Our target was the RPW8 domain of At4g33300, a probable disease resistance protein from Arabidopsis thaliana. The site had two parts: a long helical face near the end of the chain, and a smaller patch where an earlier helix ran into a loop.

The target sequence: MAITDFFAGEIATELLKQLFTISTTAWRYKNTAKQLLTLIDSIRPTIKEIQYSGVELPAHRQAQIGMLFDTLEKGKKLTDKVLSSKRWNLYRQLTLARKMEKLEKTISNFLKNEVFTHILADVHHLRADTSVRLDRVDMSLDRVIQQVG

We began with this two-helix minibinder of 68 residues: SRRRLLRRLRRRAHRLARERRRAARRFHRAATDPSLSGETRGRTFRSVERDVRSLERRLAAVERELAA

Structure prediction before any mutation:
Amino acid sequence: MAITDFFAGEIATELLKQLFTISTTAWRYKNTAKQLLTLIDSIRPTIKEIQYSGVELPAHRQAQIGMLFDTLEKGKKLTDKVLSSKRWNLYRQLTLARKMEKLEKTISNFLKNEVFTHILADVHHLRADTSVRLDRVDMSLDRVIQQVG
Amino acid sequence: SRRRLLRRLRRRAHRLARERRRAARRFHRAATDPSLSGETRGRTFRSVERDVRSLERRLAAVERELAA
Repeated sequence: MAITDFFAGEIATELLKQLFTISTTAWRYKNTAKQLLTLIDSIRPTIKEIQYSGVELPAHRQAQIGMLFDTLEKGKKLTDKVLSSKRWNLYRQLTLARKMEKLEKTISNFLKNEVFTHILADVHHLRADTSVRLDRVDMSLDRVIQQVG
Repeated sequence: SRRRLLRRLRRRAHRLARERRRAARRFHRAATDPSLSGETRGRTFRSVERDVRSLERRLAAVERELAA
């Protein structure tokens, strides 16, 4: 989990760079690459906040994060294939284009279903819990110190 | 004796209080300092949470001894 979390922000950044290259050099994919570029750029700060959350999230949130990071990794592999593919292979070009469209829909659905909003709310709640626990410890220590004289 | 026990518990409680204050400062810095990298911020939150768990356990031990 921690190693996967460490690489997700870097994968998102690399994916943005490759999508920019695709959007400017591969006219077949231009519109889908621009759509993906916009989506990835908009979620990148959120990915980093989740990656560096510093909390242990409940299992269903960890599964959602796992799906997100798997999607980013598959996206990076997909853009690698697009950039390395030869234009003379029409079936590969059409297959890659369809996969890019599916990737866009998958990421767009994370936003539509507010998955990021719910994960971030849990992160902020757990951080606030630590602050509350620090205050509670302080109050209990004051009571103990008063009791021991 | 009871007096000697209470003096030991008082010293432990004051040590815990100093540790709590240091953890609280690290938490505040991680929460509010925009110059920290996300990685440093996350490591700090994890470190503070671990320290809070330790403080809670050790405080409970002091409370148990005081009640005995």

On the target, the long face ran from about Leu126 to Val148, and the smaller patch surrounded Tyr52. All the structures here were computed, so take every effect on binding as a prediction and none as a measurement. Each mutant was built on the best design so far, which I'll call the baseline, and compared with it.

## Mutant 1: F45L

Let's start with binder Phe45, which rested against the target's Gly54 and Arg127. With F45L introduced, the predicted affinity held steady. Leucine kept target Gly54 and exchanged Arg127 for Ser53, suggesting that a smaller hydrophobic side chain could serve here. The baseline kept Phe45.

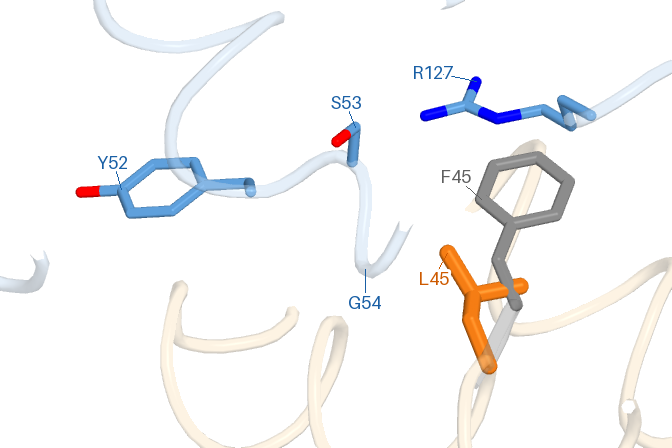
F45L beside target Tyr52, Ser53, Gly54 and Arg127, with the old side chain in gray, the new one in orange and target residues in blue. The close-ups each come from a single predicted structure, whose polar contacts are dashed; the text goes by what most predictions agree on, which may be fewer bonds.

## Mutant 2: H14F, E39I and R46Q

Binder His14, Glu39 and Arg46 touched target Ile145, Tyr52 and Gly54, respectively. The variant combining H14F, E39I and R46Q was predicted to bind no differently. In a shifted pose, Phe14 stayed on target Ile145, Ile39 met target Thr4, and Gln46 hydrogen-bonded to target Glu56. Gains and losses may have cancelled, but we couldn't separate them, and none of these mutations was kept.

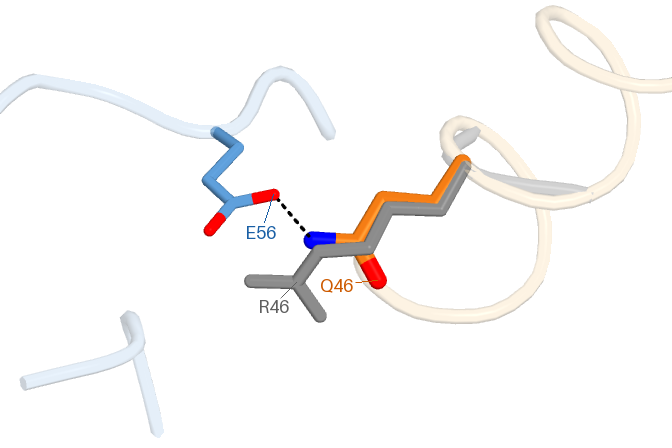
R46Q near target Glu56, with the old binder overlaid on the new pose.

## Mutant 3: L6S

Binder Leu6 only grazed target Val148. After L6S, modelled binding moved neither up nor down. Serine was just as peripheral, so there was probably little packing to lose. Leu6 stayed.

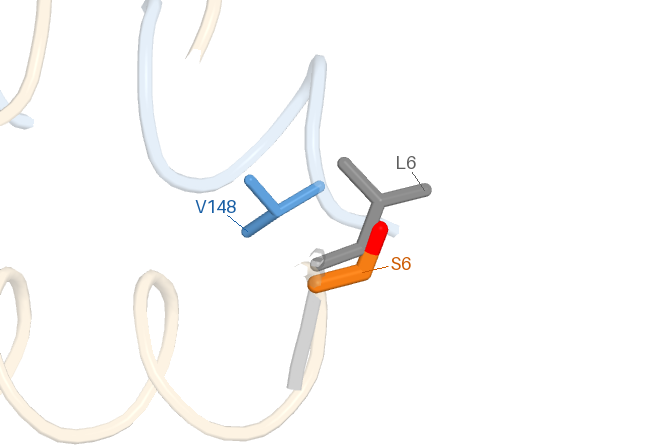
L6S beside target Val148.

## Mutant 4: G38W

Binder Gly38, in the second helix, scarcely reached target Tyr52. With G38W introduced, the predicted affinity rose. Tryptophan lay against the target's Lys48, Glu49 and Tyr52, probably covering surface that glycine, with no side chain, had left open. Remember that even charged residues have carbon stems for a ring to rest on. This became the baseline.

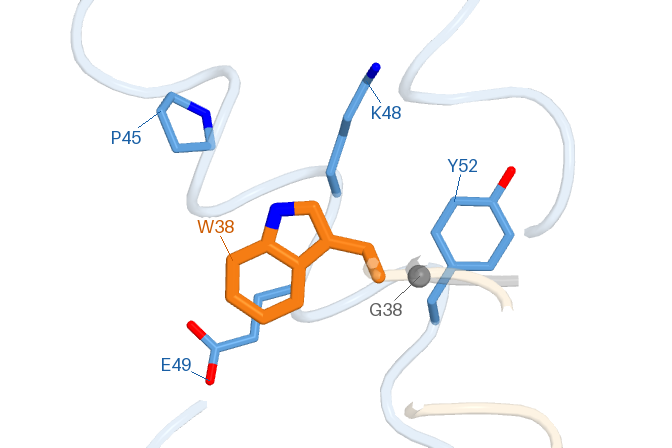
G38W with target Pro45, Lys48, Glu49 and Tyr52.

## Mutant 5: W38P

Next, W38P put proline where the binder's tryptophan had spanned target Lys48, Glu49 and Tyr52. This variant was predicted to bind about as well. Proline gave up target Glu49 but retained the other two, so a compact ring apparently offered enough coverage. Trp38 remained in the baseline.

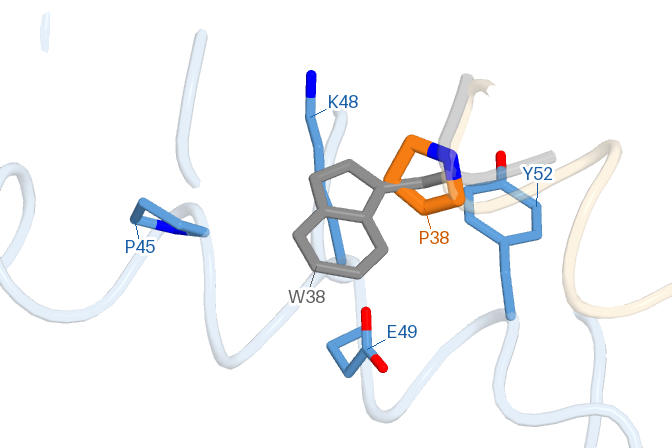
W38P with target Pro45, Lys48, Glu49 and Tyr52.

## Mutant 6: R20Q

Binder Arg20 lay along target Leu134, Val137 and Asp138, forming a salt bridge with the aspartate. After R20Q, modelled binding moved sharply downward. The binder could no longer be placed with confidence, so I can't tell you what glutamine touched. This particular baseline may have relied on the salt bridge to hold its position. Arg20 stayed.

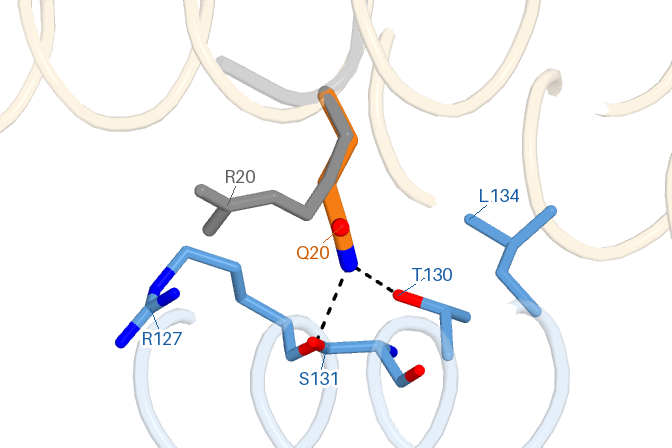
R20Q with target Arg127, Thr130, Ser131 and Leu134, the old binder overlaid on the new pose.

## Mutant 7: F27H, R46A and V52L

Binder Phe27 sat against target Arg127, Thr130, Ser131 and Leu134. Binder Arg46 shared a backbone hydrogen bond with target Gly54, and binder Val52 touched target Arg133 and Leu134. With F27H, R46A and V52L introduced together, the predicted affinity rose.

Histidine preserved the ring's contacts and added a hydrogen bond to the backbone of target Arg127. Alanine still touched target Gly54, while the longer leucine extended to target Thr130, which also gained a hydrogen bond from binder Glu49. Added polar contacts and fuller packing were both plausible reasons, though no single mutation could take the credit. All three went into the baseline.

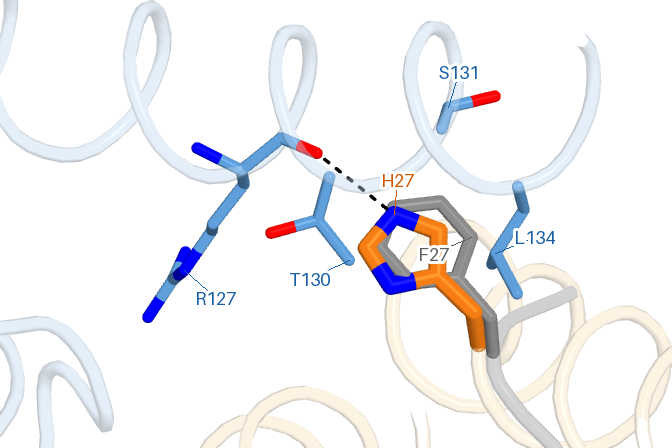
F27H among target Arg127, Thr130, Ser131 and Leu134.

## Mutant 8: L52M

The binder's new Leu52 nestled against target Thr130, Arg133 and Leu134. For the L52M variant, the interface was predicted to bind no differently. Methionine reached the same residues, presumably filling the space about as well. Leucine was retained.

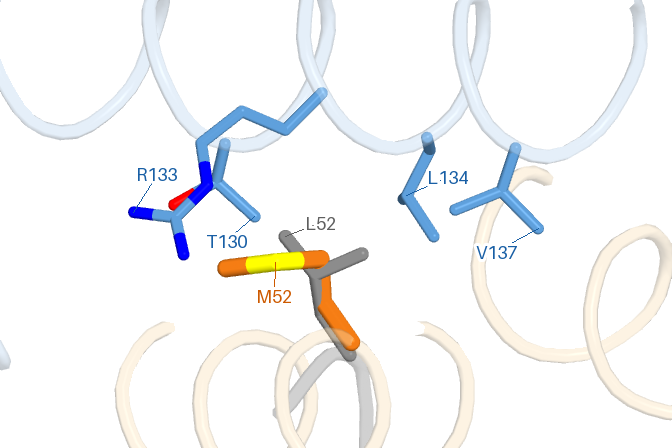
L52M among target Thr130, Arg133, Leu134 and Val137.

## Mutant 9: L66F

Near the binder's end, Leu66 touched target Gln147 and Val148. After L66F, computed binding stayed level with the baseline. Phenylalanine met the same partners, so its extra bulk seemed to offer little at this edge of the site. Leu66 stayed.

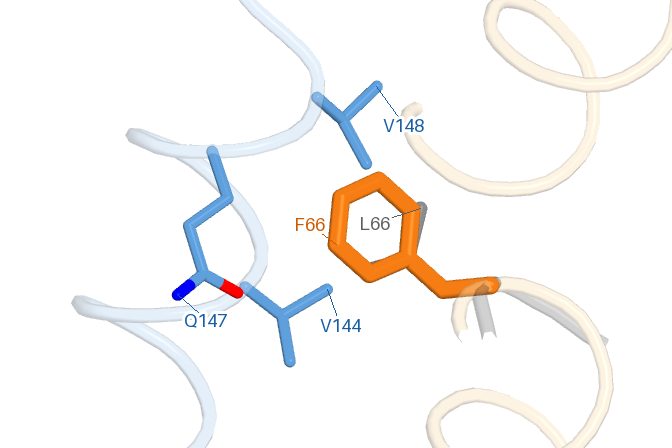
L66F beside target Val144, Gln147 and Val148.

## Mutant 10: A17R, W38D and E39A

Binder Ala17 just brushed target Leu141, binder Trp38 covered target Lys48, Glu49 and Tyr52, and binder Glu39 leaned on that same tyrosine. With A17R, W38D and E39A introduced, the predicted affinity fell.

Arg17 made a salt bridge with target Asp142, and Ala39 still touched target Tyr52, but Asp38 lost contact with target Glu49. Replacing a broad ring with a negative charge near that glutamate may have been costly, although the aspartate was never tested alone. The baseline was unchanged.

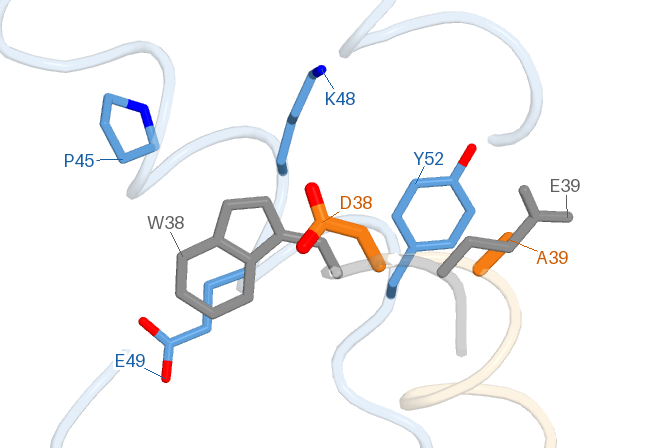
W38D and E39A with target Pro45, Lys48, Glu49 and Tyr52.

## Mutant 11: R20Q

R20Q came up again, now on the binder carrying His27, Ala46 and Leu52. As before, Arg20 touched target Leu134 and Val137 and paired with Asp138. This time the variant was predicted to bind no differently. Glutamine hydrogen-bonded to the backbone of target Leu134 and rested on Val137 and Asp138.

Why the contrast? Perhaps the three intervening mutations had secured the interface enough to make the salt bridge dispensable. The effect of a mutation can depend heavily on the design around it. The baseline kept Arg20.

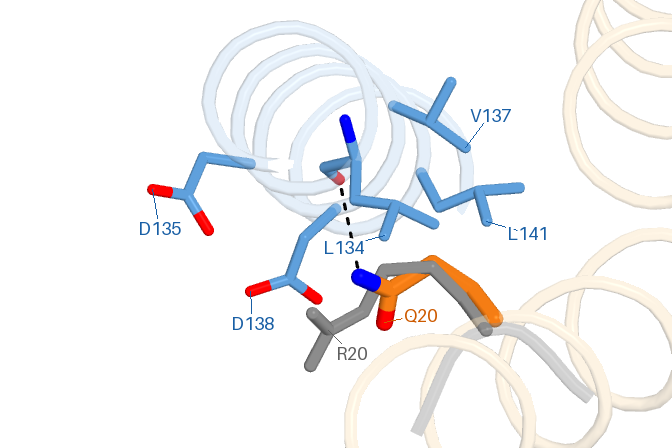
R20Q with target Leu134, Asp135, Val137, Asp138 and Leu141.

## Mutant 12: E39I

Binder Glu39, which lay against target Tyr52, was now changed on its own. After E39I, modelled binding moved downward. Isoleucine met target Glu49, Ile50, Ser53 and Val55, but the pose shifted, separating binder Trp38 from target Lys48 and binder His27 from target Arg127. The new packing probably didn't repay those losses. The same mutation had been tolerated in mutant 2, with different companions and before either of those binder residues was present. Glu39 stayed.

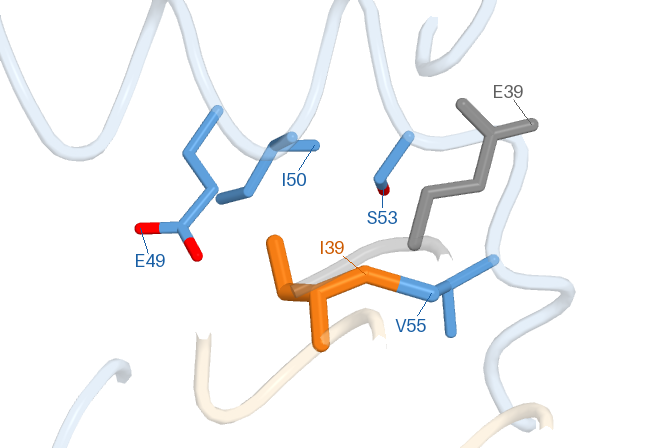
E39I with target Glu49, Ile50, Ser53 and Val55, the old binder overlaid on the new pose.

## Mutant 13: E56D

The binder's Glu56 formed a salt bridge with target Arg133. With E56D introduced, the predicted affinity held steady. The shorter aspartate hardly reached target Arg133 or Val137, suggesting that the bridge had contributed little, as is common for charge pairs exposed to water. The baseline retained glutamate.

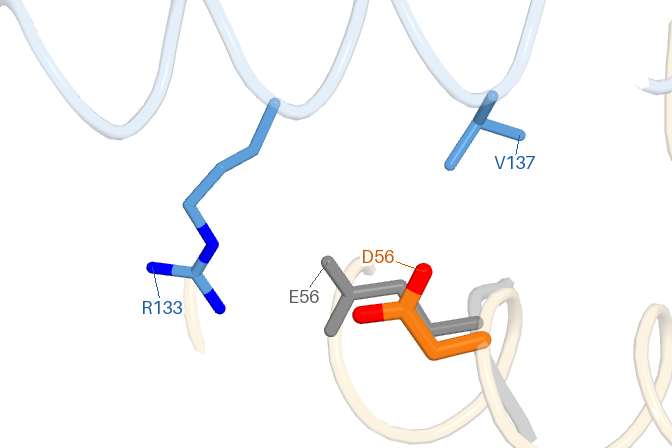
E56D beside target Arg133 and Val137.

## Mutant 14: E49R

The binder's Glu49 also paired with target Arg133, and it hydrogen-bonded to target Thr130. E49R reversed its charge, and this variant was predicted to bind better.

On the target, arginine kept a hydrogen bond to Thr130, added one to the backbone of Leu126, formed a salt bridge with Asp129 and touched Val55. Nearby, binder His27 gained a hydrogen bond to target Ser131. Arginine's reach across both parts of the site apparently outweighed the cost of sitting near the target's positive Arg133. This became the baseline.

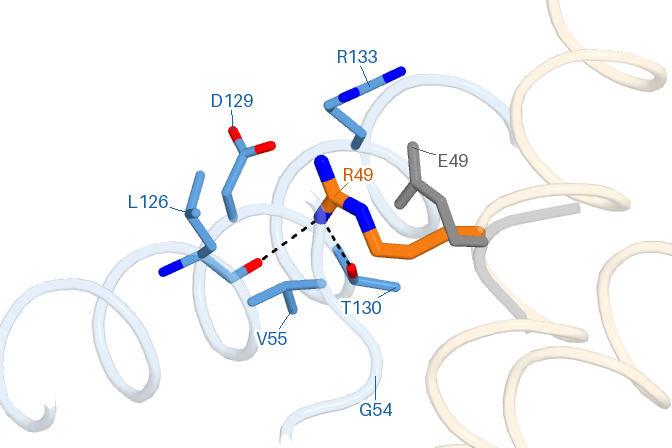
E49R among target Gly54, Val55, Leu126, Asp129, Thr130 and Arg133.

## Mutant 15: W38G

Binder Trp38 still covered target Lys48, Glu49 and Tyr52, and W38G restored the original glycine. Modelled binding moved steeply downward. Glycine made only glancing contact with target Tyr52, and binder Phe45 and Ala46 lost interactions with target Gly54. Even this later design seemed to need a side chain on that patch, and glycine's flexibility may also have loosened the helix. Trp38 stayed.

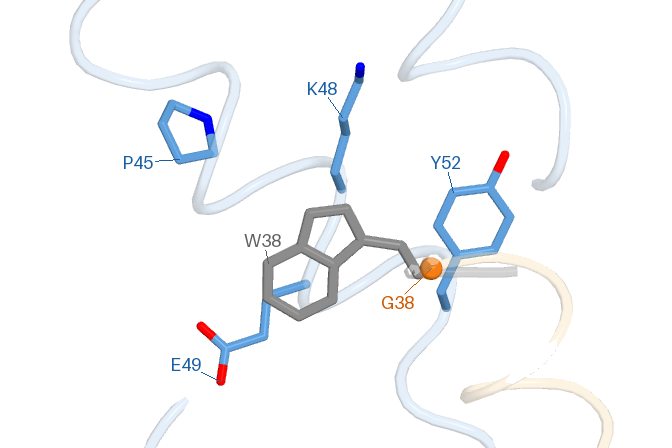
W38G with target Pro45, Lys48, Glu49 and Tyr52.

## What the predictions favored

The best design overall was mutant 14, carrying F27H, G38W, R46A, E49R and V52L. It was predicted to bind far better than the starting binder, with a confidently modelled interface.

Its sequence: SRRRLLRRLRRRAHRLARERRRAARRHHRAATDPSLSWETRGRTFASVRRDLRSLERRLAAVERELAA

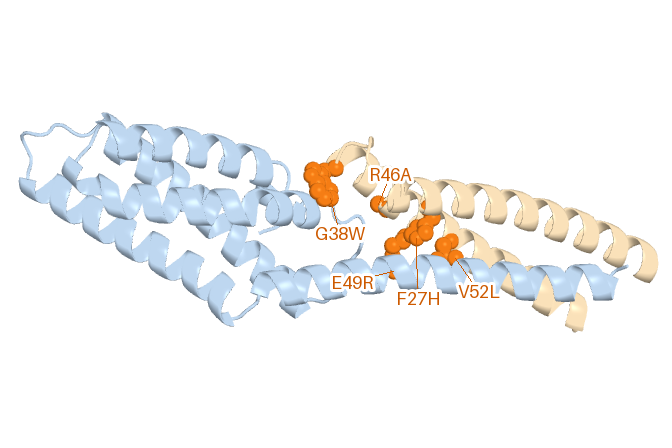
The whole final complex, with the target in pale blue, the binder in pale orange and side chains that differ from the start as orange spheres.

So what did this target want? The predictions favored a binder that engaged both parts of the site. At binder position 38, they favored a side chain covering target Lys48 and Tyr52, either tryptophan or, in the design where it was tried, proline. At position 49, they favored a long, positive arginine reaching target Asp129. Binder His27, Ala46 and Leu52 were favored as a set, supplying a hydrogen-bonding ring, a small residue by the loop and a hydrophobic side chain that could equally be methionine.

Along the target's long helix, binder Ala13, Leu16 and Leu59 provided hydrophobic packing, though none was varied. Binder Arg20, opposite target Asp138, looked worth keeping, since its loss was severe in one design even though it was tolerated in another. Binder positions 6, 45, 56 and 66 accepted the substitutions tried.

Above all, the predictions argued against glycine at binder position 38. They also disfavored isoleucine at 39 once the surrounding interface was established and, less certainly, a negative charge at 38.